Biochemist: The nanobody covers a largely helical face of its target, where a run of acidic side chains lies beside greasy ones. The target is a DUF3969 family protein from [Ruminococcus] lactaris. Here are the two chains, each numbered sequentially from its first residue.
Target: MKTSNKKVNEKIILLSIIGSLDAIKEEAVSIDEIEKFLFSPHIYHKLKQKGYSGDILQIIEEGCELEDIFSLLPDKFDGVIDNMRRKSLLLLKNYEEYNHFFWLDE
Starting nanobody: QVQLVETGGGLVQAGGSLRLSCATSGFSAKGLTKGWYRQAPGKERELVASISAVENTEYADSVKGRFTISRDNAKNTISLEMNSLKPDDTAVYYCNIRFPLLPDVQNWGQGTQVTVSS

Structure prediction before any mutation:
Amino acid sequence: MKTSNKKVNEKIILLSIIGSLDAIKEEAVSIDEIEKFLFSPHIYHKLKQKGYSGDILQIIEEGCELEDIFSLLPDKFDGVIDNMRRKSLLLLKNYEEYNHFFWLDE
Amino acid sequence: QVQLVETGGGLVQAGGSLRLSCATSGFSAKGLTKGWYRQAPGKERELVASISAVENTEYADSVKGRFTISRDNAKNTISLEMNSLKPDDTAVYYCNIRFPLLPDVQNWGQGTQVTVSS
Repeated sequence: MKTSNKKVNEKIILLSIIGSLDAIKEEAVSIDEIEKFLFSPHIYHKLKQKGYSGDILQIIEEGCELEDIFSLLPDKFDGVIDNMRRKSLLLLKNYEEYNHFFWLDE
Repeated sequence: QVQLVETGGGLVQAGGSLRLSCATSGFSAKGLTKGWYRQAPGKERELVASISAVENTEYADSVKGRFTISRDNAKNTISLEMNSLKPDDTAVYYCNIRFPLLPDVQNWGQGTQVTVSS
């Protein structure tokens, strides 16, 4: 892990969650791809081991259910996506403004 | 439609072992929270063990160290390995799949009887 402020990383993760949910909803990426990239047990446990926010971990865990919800309860899928997105946006509002020039340099 | 079928129940002597299995028909339930519950005569149904979408496990205090929940995504099954069985473990055991974000949507099996004799 590069030098990191955990709160900065949490903000980046929340932005990635929101972007991924929008991309899934608009069919720009498949659920399967995002479950490998972000919404996986592997990602969940790495973040938990590093002490990341329980609220973020909960959303990652919810994301692991998306393919099954799409397959089994397709009429509920959009509502689940919207609920996760709203929660992520509310959490994001509690993070401080990012003020680095180049986030990739950290 | 989701269907759950429990197998592996039966009569066993105290100190013995059983393995319960729960098959889900027509789909992989790899991302769902799954649980084993039990109900003894005259008692409320209680959680025995659960495994979450991220493979976190939870056990009732009365079964910790004796019972192990696992899943096999290739066989589309959820199992409960029960060791060191006691007469107090006698109950109908139910498999359950639930969606934490949709708490009103739950799926239960028909149950399998486990009887532990002294």
How does the starting design sit on that face?

Structural biologist: All three CDRs take part. In CDR1, F27 rests on the target's L72, L32 lies against its D68, and the backbone of G31 hydrogen-bonds to D68. In CDR2, S52 hydrogen-bonds to the target's E61, N56 to its Y44, and V54 nestles among P41, Y44 and E61. CDR3 brings the greasy part: F99 on I69 and L73, L101 on E62 and M84, L102 on K76 and V80. One caution covers everything we discuss: the structures and every effect on binding are computed by a prediction model, and none has been measured in a laboratory.

Biochemist: Start in CDR1, with L32H. What happens?

Structural biologist: Predicted binding is about the same, so the starting design remains the running best. L32 only lies against the target's D68, whereas H32 hydrogen-bonds to it. The polar contact probably just replaces the nonpolar one it costs.

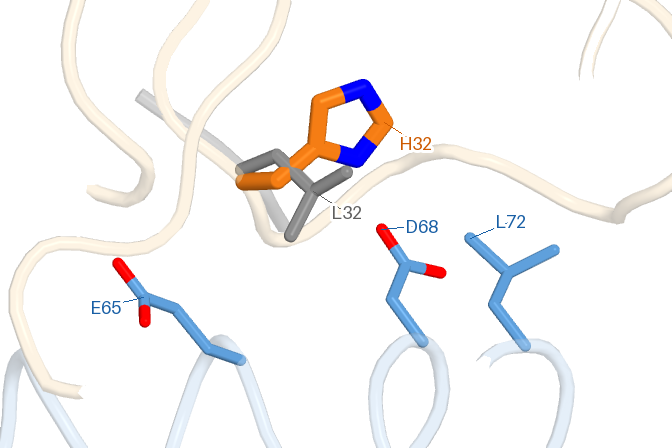
L32H beside target residues E65, D68 and L72, with the old side chain in gray, the new one in orange and the target in blue. Dashes in these pictures mark polar contacts in a single prediction; only those that persist from model to model count as bonds in the text.

Biochemist: Next is a double variant, L32I in CDR1 with L102Y in CDR3.

Structural biologist: It is predicted to bind no better and no worse, and the running best stands. I32 still touches D68 and adds a backbone hydrogen bond to it. Y102 keeps L102's place against the target's K76 and V80. Both replacements are still sizeable and largely nonpolar, which may be why so little changes.

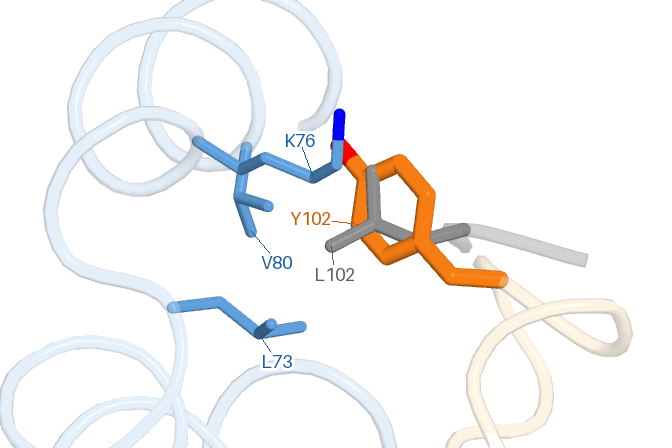
L102Y beside target residues L73, K76 and V80.

Biochemist: What about T33S, at the end of CDR1?

Structural biologist: There is no real change in predicted binding, and the mutation is not carried forward. T33 has only marginal contact with the target's E65, while S33 hydrogen-bonds to it. Both side chains carry a hydroxyl, so the swap is chemically small, and one extra polar contact seems to count for little here.

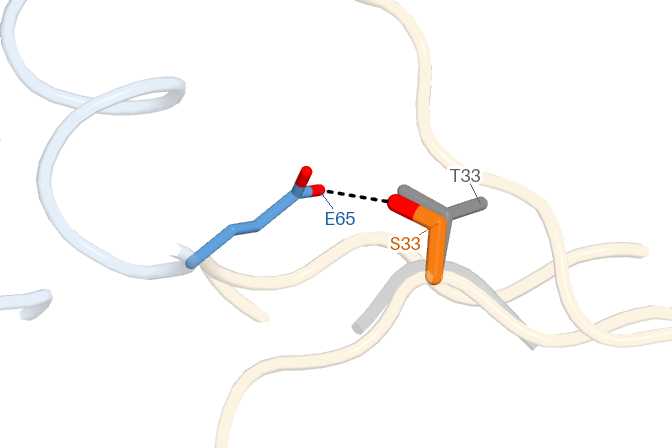
T33S beside target residue E65.

Biochemist: And A29H, also in CDR1?

Structural biologist: Again the prediction is level with the running best, which stays. A29 sits at the edge of the interface, just grazing the target's D68, and H29 does the same. The larger, polar ring finds no firm partner, which fits the flat result.

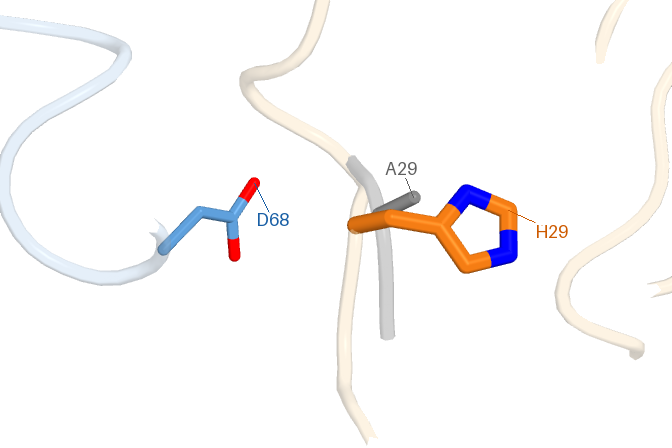
A29H beside target residue D68.

Biochemist: Now four mutations together: A29Y in CDR1, S52N in CDR2, and F99L and L101N in CDR3.

Structural biologist: Predicted binding barely moves, so none of the four is kept. Y29 makes no more of D68 than A29 does, and N52 preserves the hydrogen bond to the target's E61. L99 keeps I69 but trades L73 for E65. N101 stays on E62 and gains a hydrogen bond to E65, but leaves M84. Gains and losses may cancel, though the set cannot show what each mutation does.

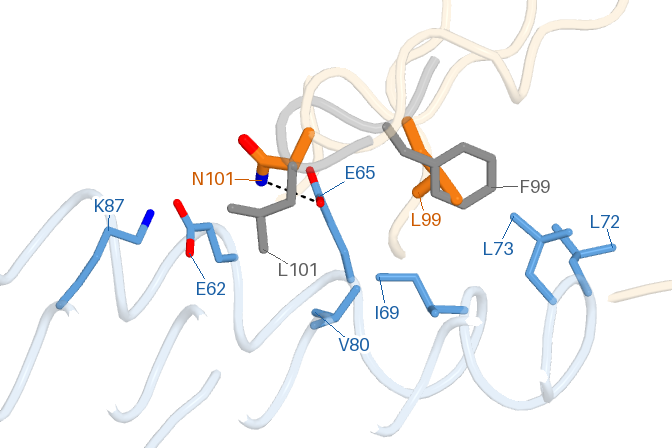
F99L and L101N among target residues including E62, E65, I69 and V80.

Biochemist: Take position 101 by itself, then: L101P.

Structural biologist: This one also ranks alongside the running best, which is unchanged. L101 touches the target's E62 and M84; P101 holds E62 and reaches I69 and V80 instead of M84. Elsewhere, V105 loses its contact with L73. Proline is still nonpolar, so it can plausibly share this greasy surface.

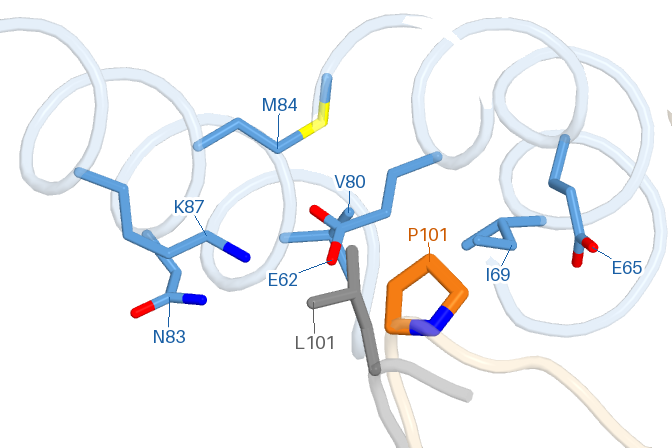
L101P among target residues including E62, I69, V80 and M84.

Biochemist: Back to CDR1 for a pair, F27Y with K30I.

Structural biologist: The pair is predicted to bind about as well as the running best, and is not adopted. Y27 keeps F27's contact with the target's L72, adds S71, and hydrogen-bonds to E67 and D68. I30 has only slight contact with D68, much as K30 does. Tyrosine keeps the aromatic ring, which probably explains why L72 is still covered.

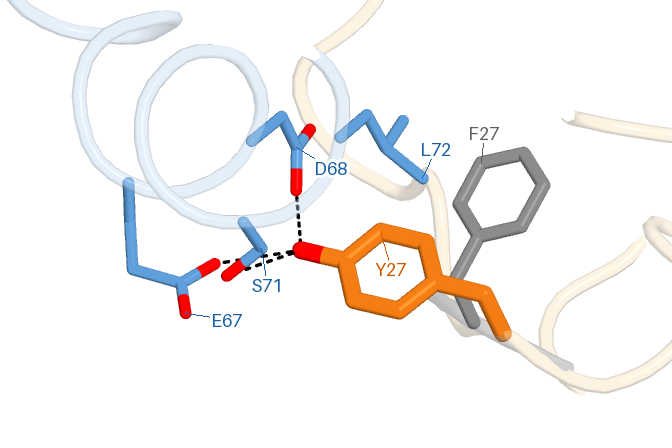
F27Y beside target residues E67, D68, S71 and L72.

Biochemist: Another set of four: L32R in CDR1, with F99L, P100Y and L102V in CDR3.

Structural biologist: No clear difference in predicted binding results, and the running best holds. R32 forms salt bridges with the target's E67 and D68. Y100 hydrogen-bonds to Q58, touches E62, and makes a backbone hydrogen bond to E65, where P100 only lies against E65. L99 moves from I69 and L73 to E65 and D68, and V102 keeps K76 but swaps V80 for L73. Meanwhile G31 loses its backbone hydrogen bond to D68. The new charge pairing may be offset by such losses, but the contacts don't settle it.

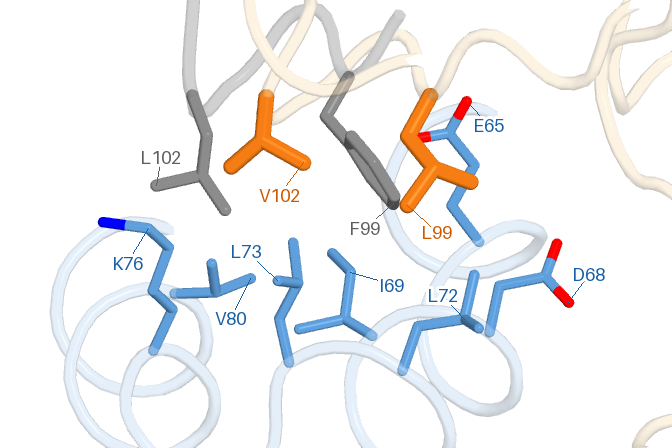
F99L and L102V among target residues including E65, D68, L73 and K76.

Biochemist: Position 101 once more, alone: L101Y.

Structural biologist: Here too the prediction stays level, and L101 is retained in the running best. Y101 keeps E62, gives up M84, and picks up the target's Q58 along with a hydrogen bond to E61. Tyrosine is both greasy and polar, so it can perhaps swap one kind of contact for the other at no net cost.

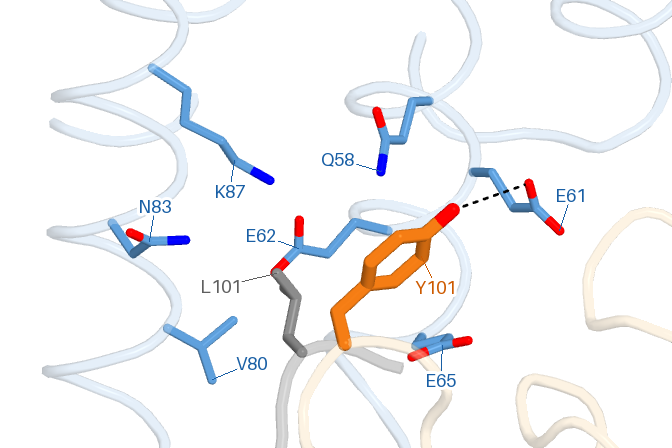
L101Y among target residues including Q58, E61 and E62.

Biochemist: Now S28D in CDR1 with N56R in CDR2.

Structural biologist: Predicted binding is stronger, and both mutations enter the running best. N56 hydrogen-bonds to the target's Y44; R56 instead forms a salt bridge with E61. S28 only grazes D68, and D28 has no lasting contact with the target. In CDR3, F99 now reaches D68, and L101 gains contact with E65 and a backbone hydrogen bond to it. Opposite charges at R56 and E61 are a likely contributor, but the two mutations arrive together.

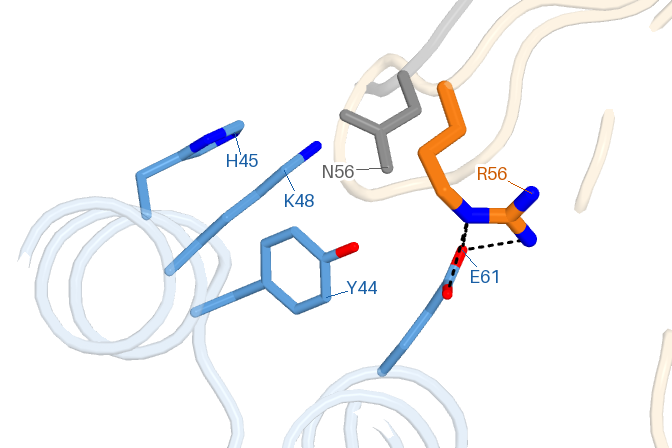
N56R beside target residues Y44, H45, K48 and E61.

Biochemist: On that background, L32A in CDR1.

Structural biologist: It is predicted to bind much better, a large step, and A32 joins the running best. The leucine side chain leaves D68, and the backbone at A32 hydrogen-bonds to that residue instead. F99 moves onto E65 while leaving L73, and L101 now reaches V80 and M84. This is a single mutation, so the gain belongs to it. The smaller side chain probably lets CDR3 settle closer.

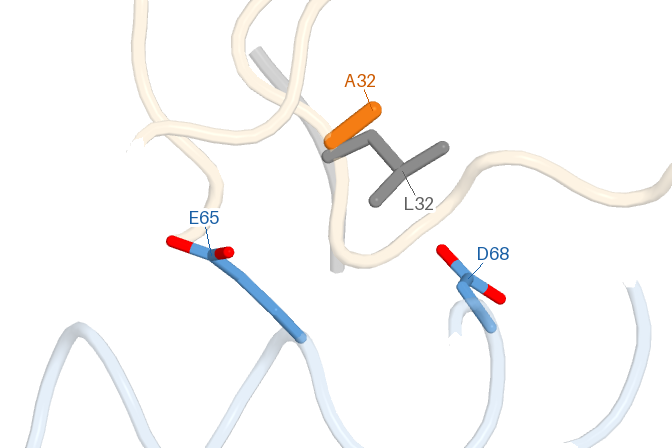
L32A beside target residues E65 and D68.

Biochemist: Next, G31T in CDR1 plus V105F late in CDR3.

Structural biologist: Predicted binding is weaker, so neither is kept. On paper both gain: T31 keeps G31's backbone hydrogen bond to D68 and adds one from its side chain, and F105 covers L72 as well as V105's partner, L73. But L101 loses E65, including the backbone hydrogen bond, and I69. Added bulk may be disturbing CDR3, though which mutation is responsible stays open.

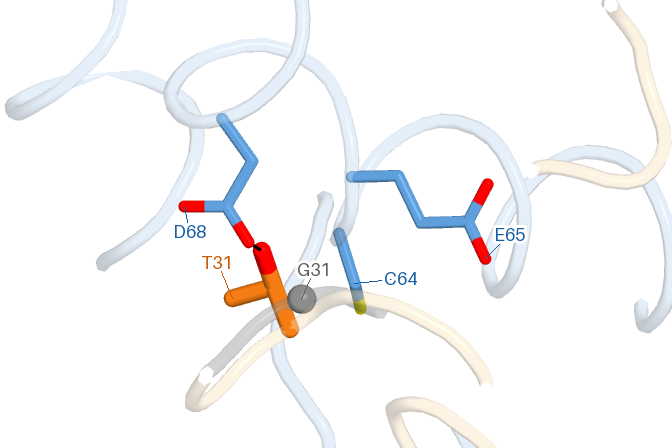
G31T beside target residues C64, E65 and D68.

Biochemist: Then F27H with G31R, both in CDR1.

Structural biologist: This variant is predicted to bind worse, and the running best is unaltered. F27 lies on the target's D68 and L72; H27 loses L72 and has only faint contact with E67 and D68. R31 keeps the backbone hydrogen bond to D68 and gains a salt bridge with E35, yet L101 again gives up E65 and I69. Histidine is more polar than phenylalanine and so probably a poorer partner for L72, but the pair cannot be separated.

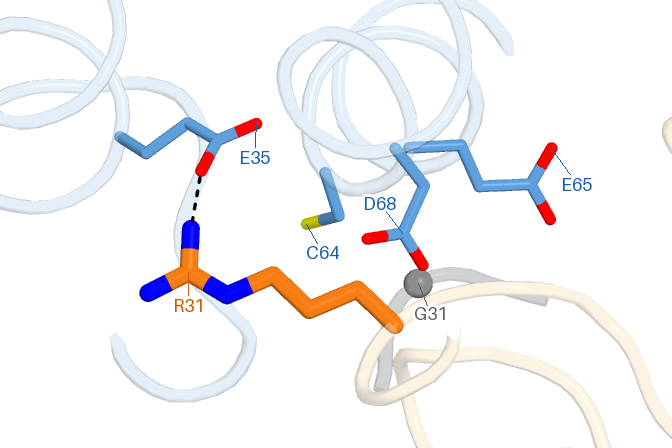
G31R beside target residues E35, C64, E65 and D68.

Biochemist: In CDR3, F99V together with L101Y?

Structural biologist: The prediction drops sharply: far worse than the running best, which stands. In that design F99 spans the target's E65, D68, I69 and L72, while L101 touches E62, E65, I69, V80 and M84. For the variant, the model gives no binding arrangement it trusts, so there are no new contacts to interpret. Valine is much smaller than phenylalanine and may leave that span uncovered. L101Y alone is harmless in the starting design, but that is a different background.

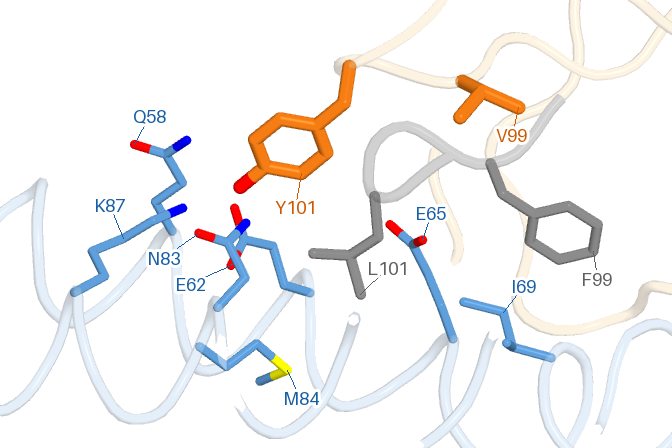
L101Y and F99V laid onto the earlier design's pose, among target residues including E62, E65, I69 and M84.

Biochemist: Between those two residues, P100L.

Structural biologist: Predicted binding improves, and L100 is carried forward. P100 only rests on the target's E65; L100 covers E61 and E65 and adds a backbone hydrogen bond to E65. F99 regains L73, while L101 gives up its side-chain contact with E65. As a lone mutation, P100L earns the credit. Unlike proline, leucine has a backbone N–H free for hydrogen bonding, which may well help.

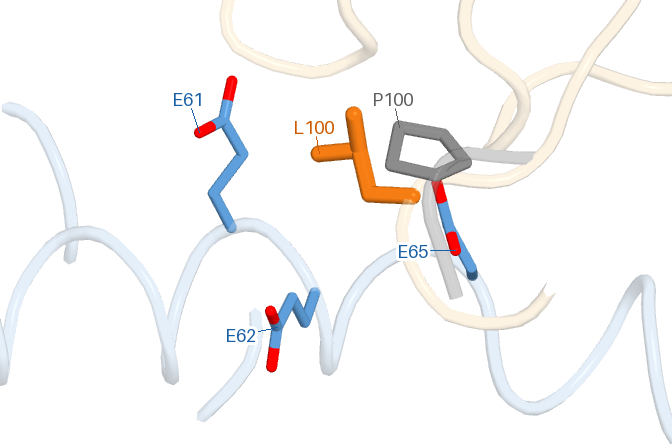
P100L beside target residues E61, E62 and E65.

Biochemist: Now A32P in CDR1 with A53L in CDR2.

Structural biologist: The pair is predicted to bind less well, and is dropped. P32 loses A32's backbone hydrogen bond to D68 and only skims E65 and D68. L53 does gain ground, lying against P41 and C64 where A53 has slight contact, but V2 in the framework comes away from L72. Proline's lack of a backbone N–H probably hurts at 32; how L53 contributes is unclear.

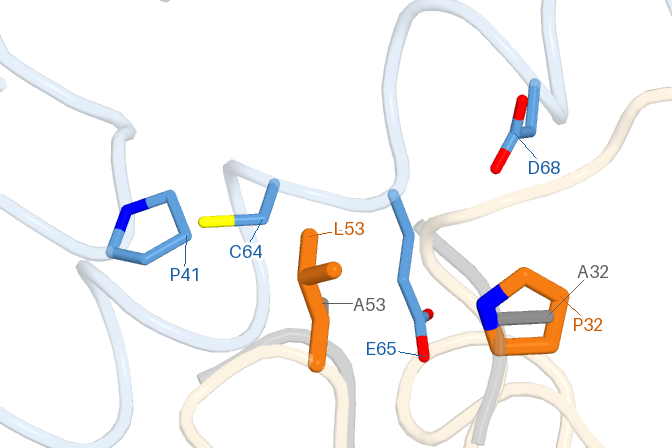
A53L and A32P beside target residues P41, C64, E65 and D68.

Biochemist: What if R56N and L100P are made together?

Structural biologist: Predicted binding is weaker, so R56 and L100 stay. N56 returns to hydrogen-bonding with the target's Y44 and loses the salt bridge to E61. P100 keeps E65 but loses E61 and the backbone hydrogen bond. Losing a charge pair could matter, but P100L already helps by itself, so this result does not isolate the arginine's share.

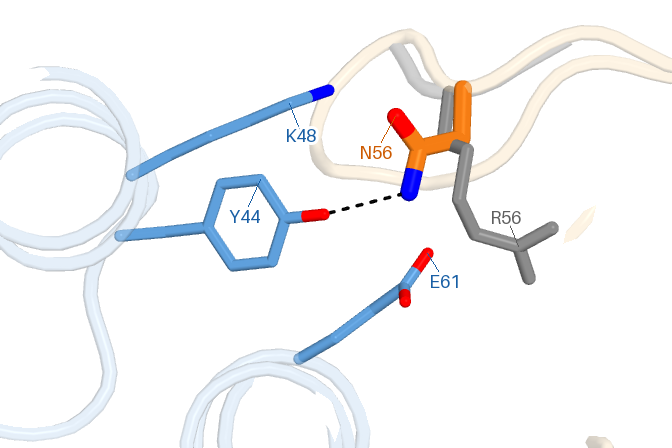
R56N beside target residues Y44, K48 and E61.

Biochemist: And S52L in CDR2?

Structural biologist: It is predicted to bind worse, and S52 remains. S52 both touches and hydrogen-bonds to the target's E61; L52 keeps the touch but loses the hydrogen bond. A greasy side chain is probably a poor answer to a charged glutamate, and here the mutation stands alone.

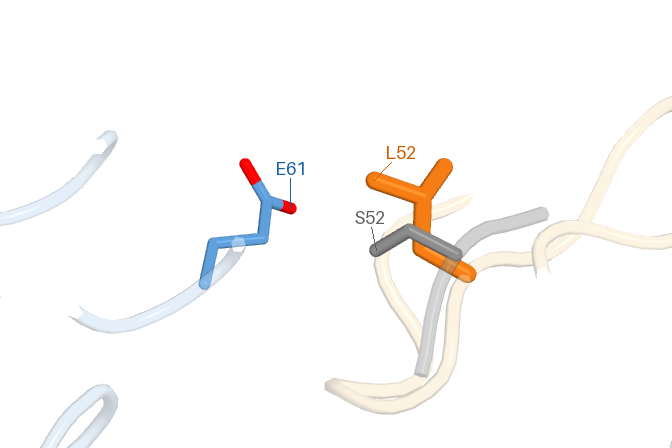
S52L beside target residue E61.

Biochemist: Four at once again: A29L in CDR1, S52T in CDR2, and D104G and N107F in CDR3.

Structural biologist: The set is predicted to bind better, and all four join the running best. L29 settles against D68, which A29 only grazes. T52 keeps both the contact and the hydrogen bond to E61. N107 has no lasting contact with the target, whereas F107 covers L72; position 104 has none before or after. F99 loses L73. More greasy cover on L72 may help, but no single mutation can claim the gain.

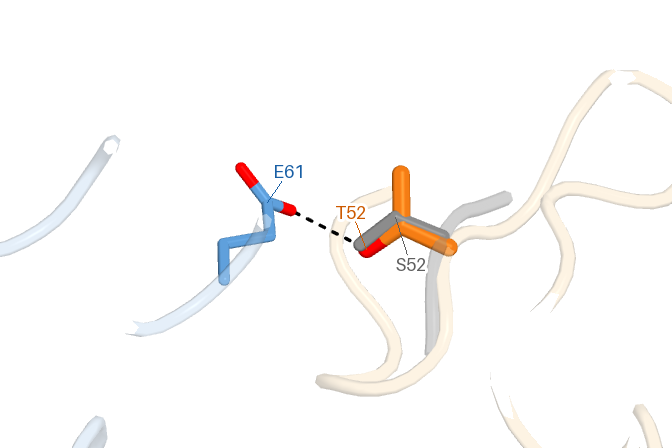
S52T beside target residue E61.

Biochemist: So which design ends up best overall?

Structural biologist: That last one, carrying S28D, A29L, L32A, S52T, N56R, P100L, D104G and N107F. It is predicted to bind far better than the starting design.
Final nanobody: QVQLVETGGGLVQAGGSLRLSCATSGFDLKGATKGWYRQAPGKERELVASITAVERTEYADSVKGRFTISRDNAKNTISLEMNSLKPDDTAVYYCNIRFLLLPGVQFWGQGTQVTVSS

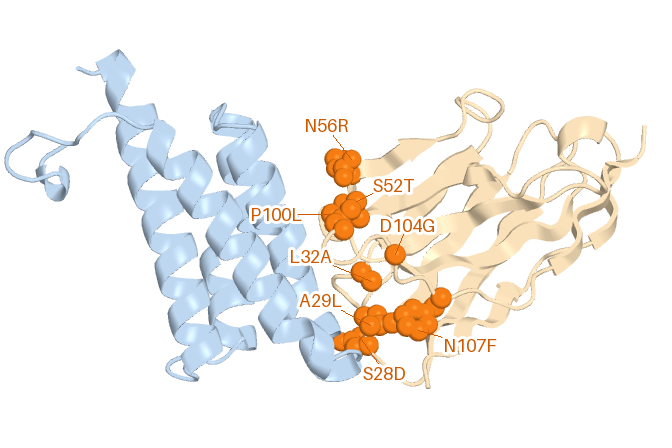
The whole final complex, with the target in pale blue, the nanobody in pale orange and the side chains that differ from the start as orange spheres.

Biochemist: What, then, does this target want from a binder?

Structural biologist: The predictions favor meeting the acidic run with hydrogen bonds and positive charge, and the greasy strip with well-fitted nonpolar side chains.

Facing E61, position 52 wants a small polar residue: serine and threonine hold the hydrogen bond, while leucine alone weakens the prediction. Arginine at 56 suits E61 by charge, though its benefit is never isolated.

Near D68, position 32 wants to be small. Alanine brings the largest gain, whereas histidine, and isoleucine or arginine in combinations, bring none in the starting design. Avoid proline there, with the caveat that it is tried only alongside A53L. Glycine at 31 is the safer choice, since threonine and arginine both appear in weaker pairs.

Against L72, keep an aromatic ring at 27; histidine appears only in a losing pair. Phenylalanine at 107 adds cover there, but within a group of four.

In CDR3, leucine at 100 is better than proline by itself. Keep F99 and L101 together across E65, I69 and V80: each tolerates some changes in the starting design, but replacing both with valine and tyrosine ruins the later prediction. Position 102 stays nonpolar or aromatic throughout, against K76 and V80.

Above all, don't count contacts one by one. Several variants gain a hydrogen bond or a salt bridge and are predicted to bind no better, or even worse, when the rest of the interface shifts.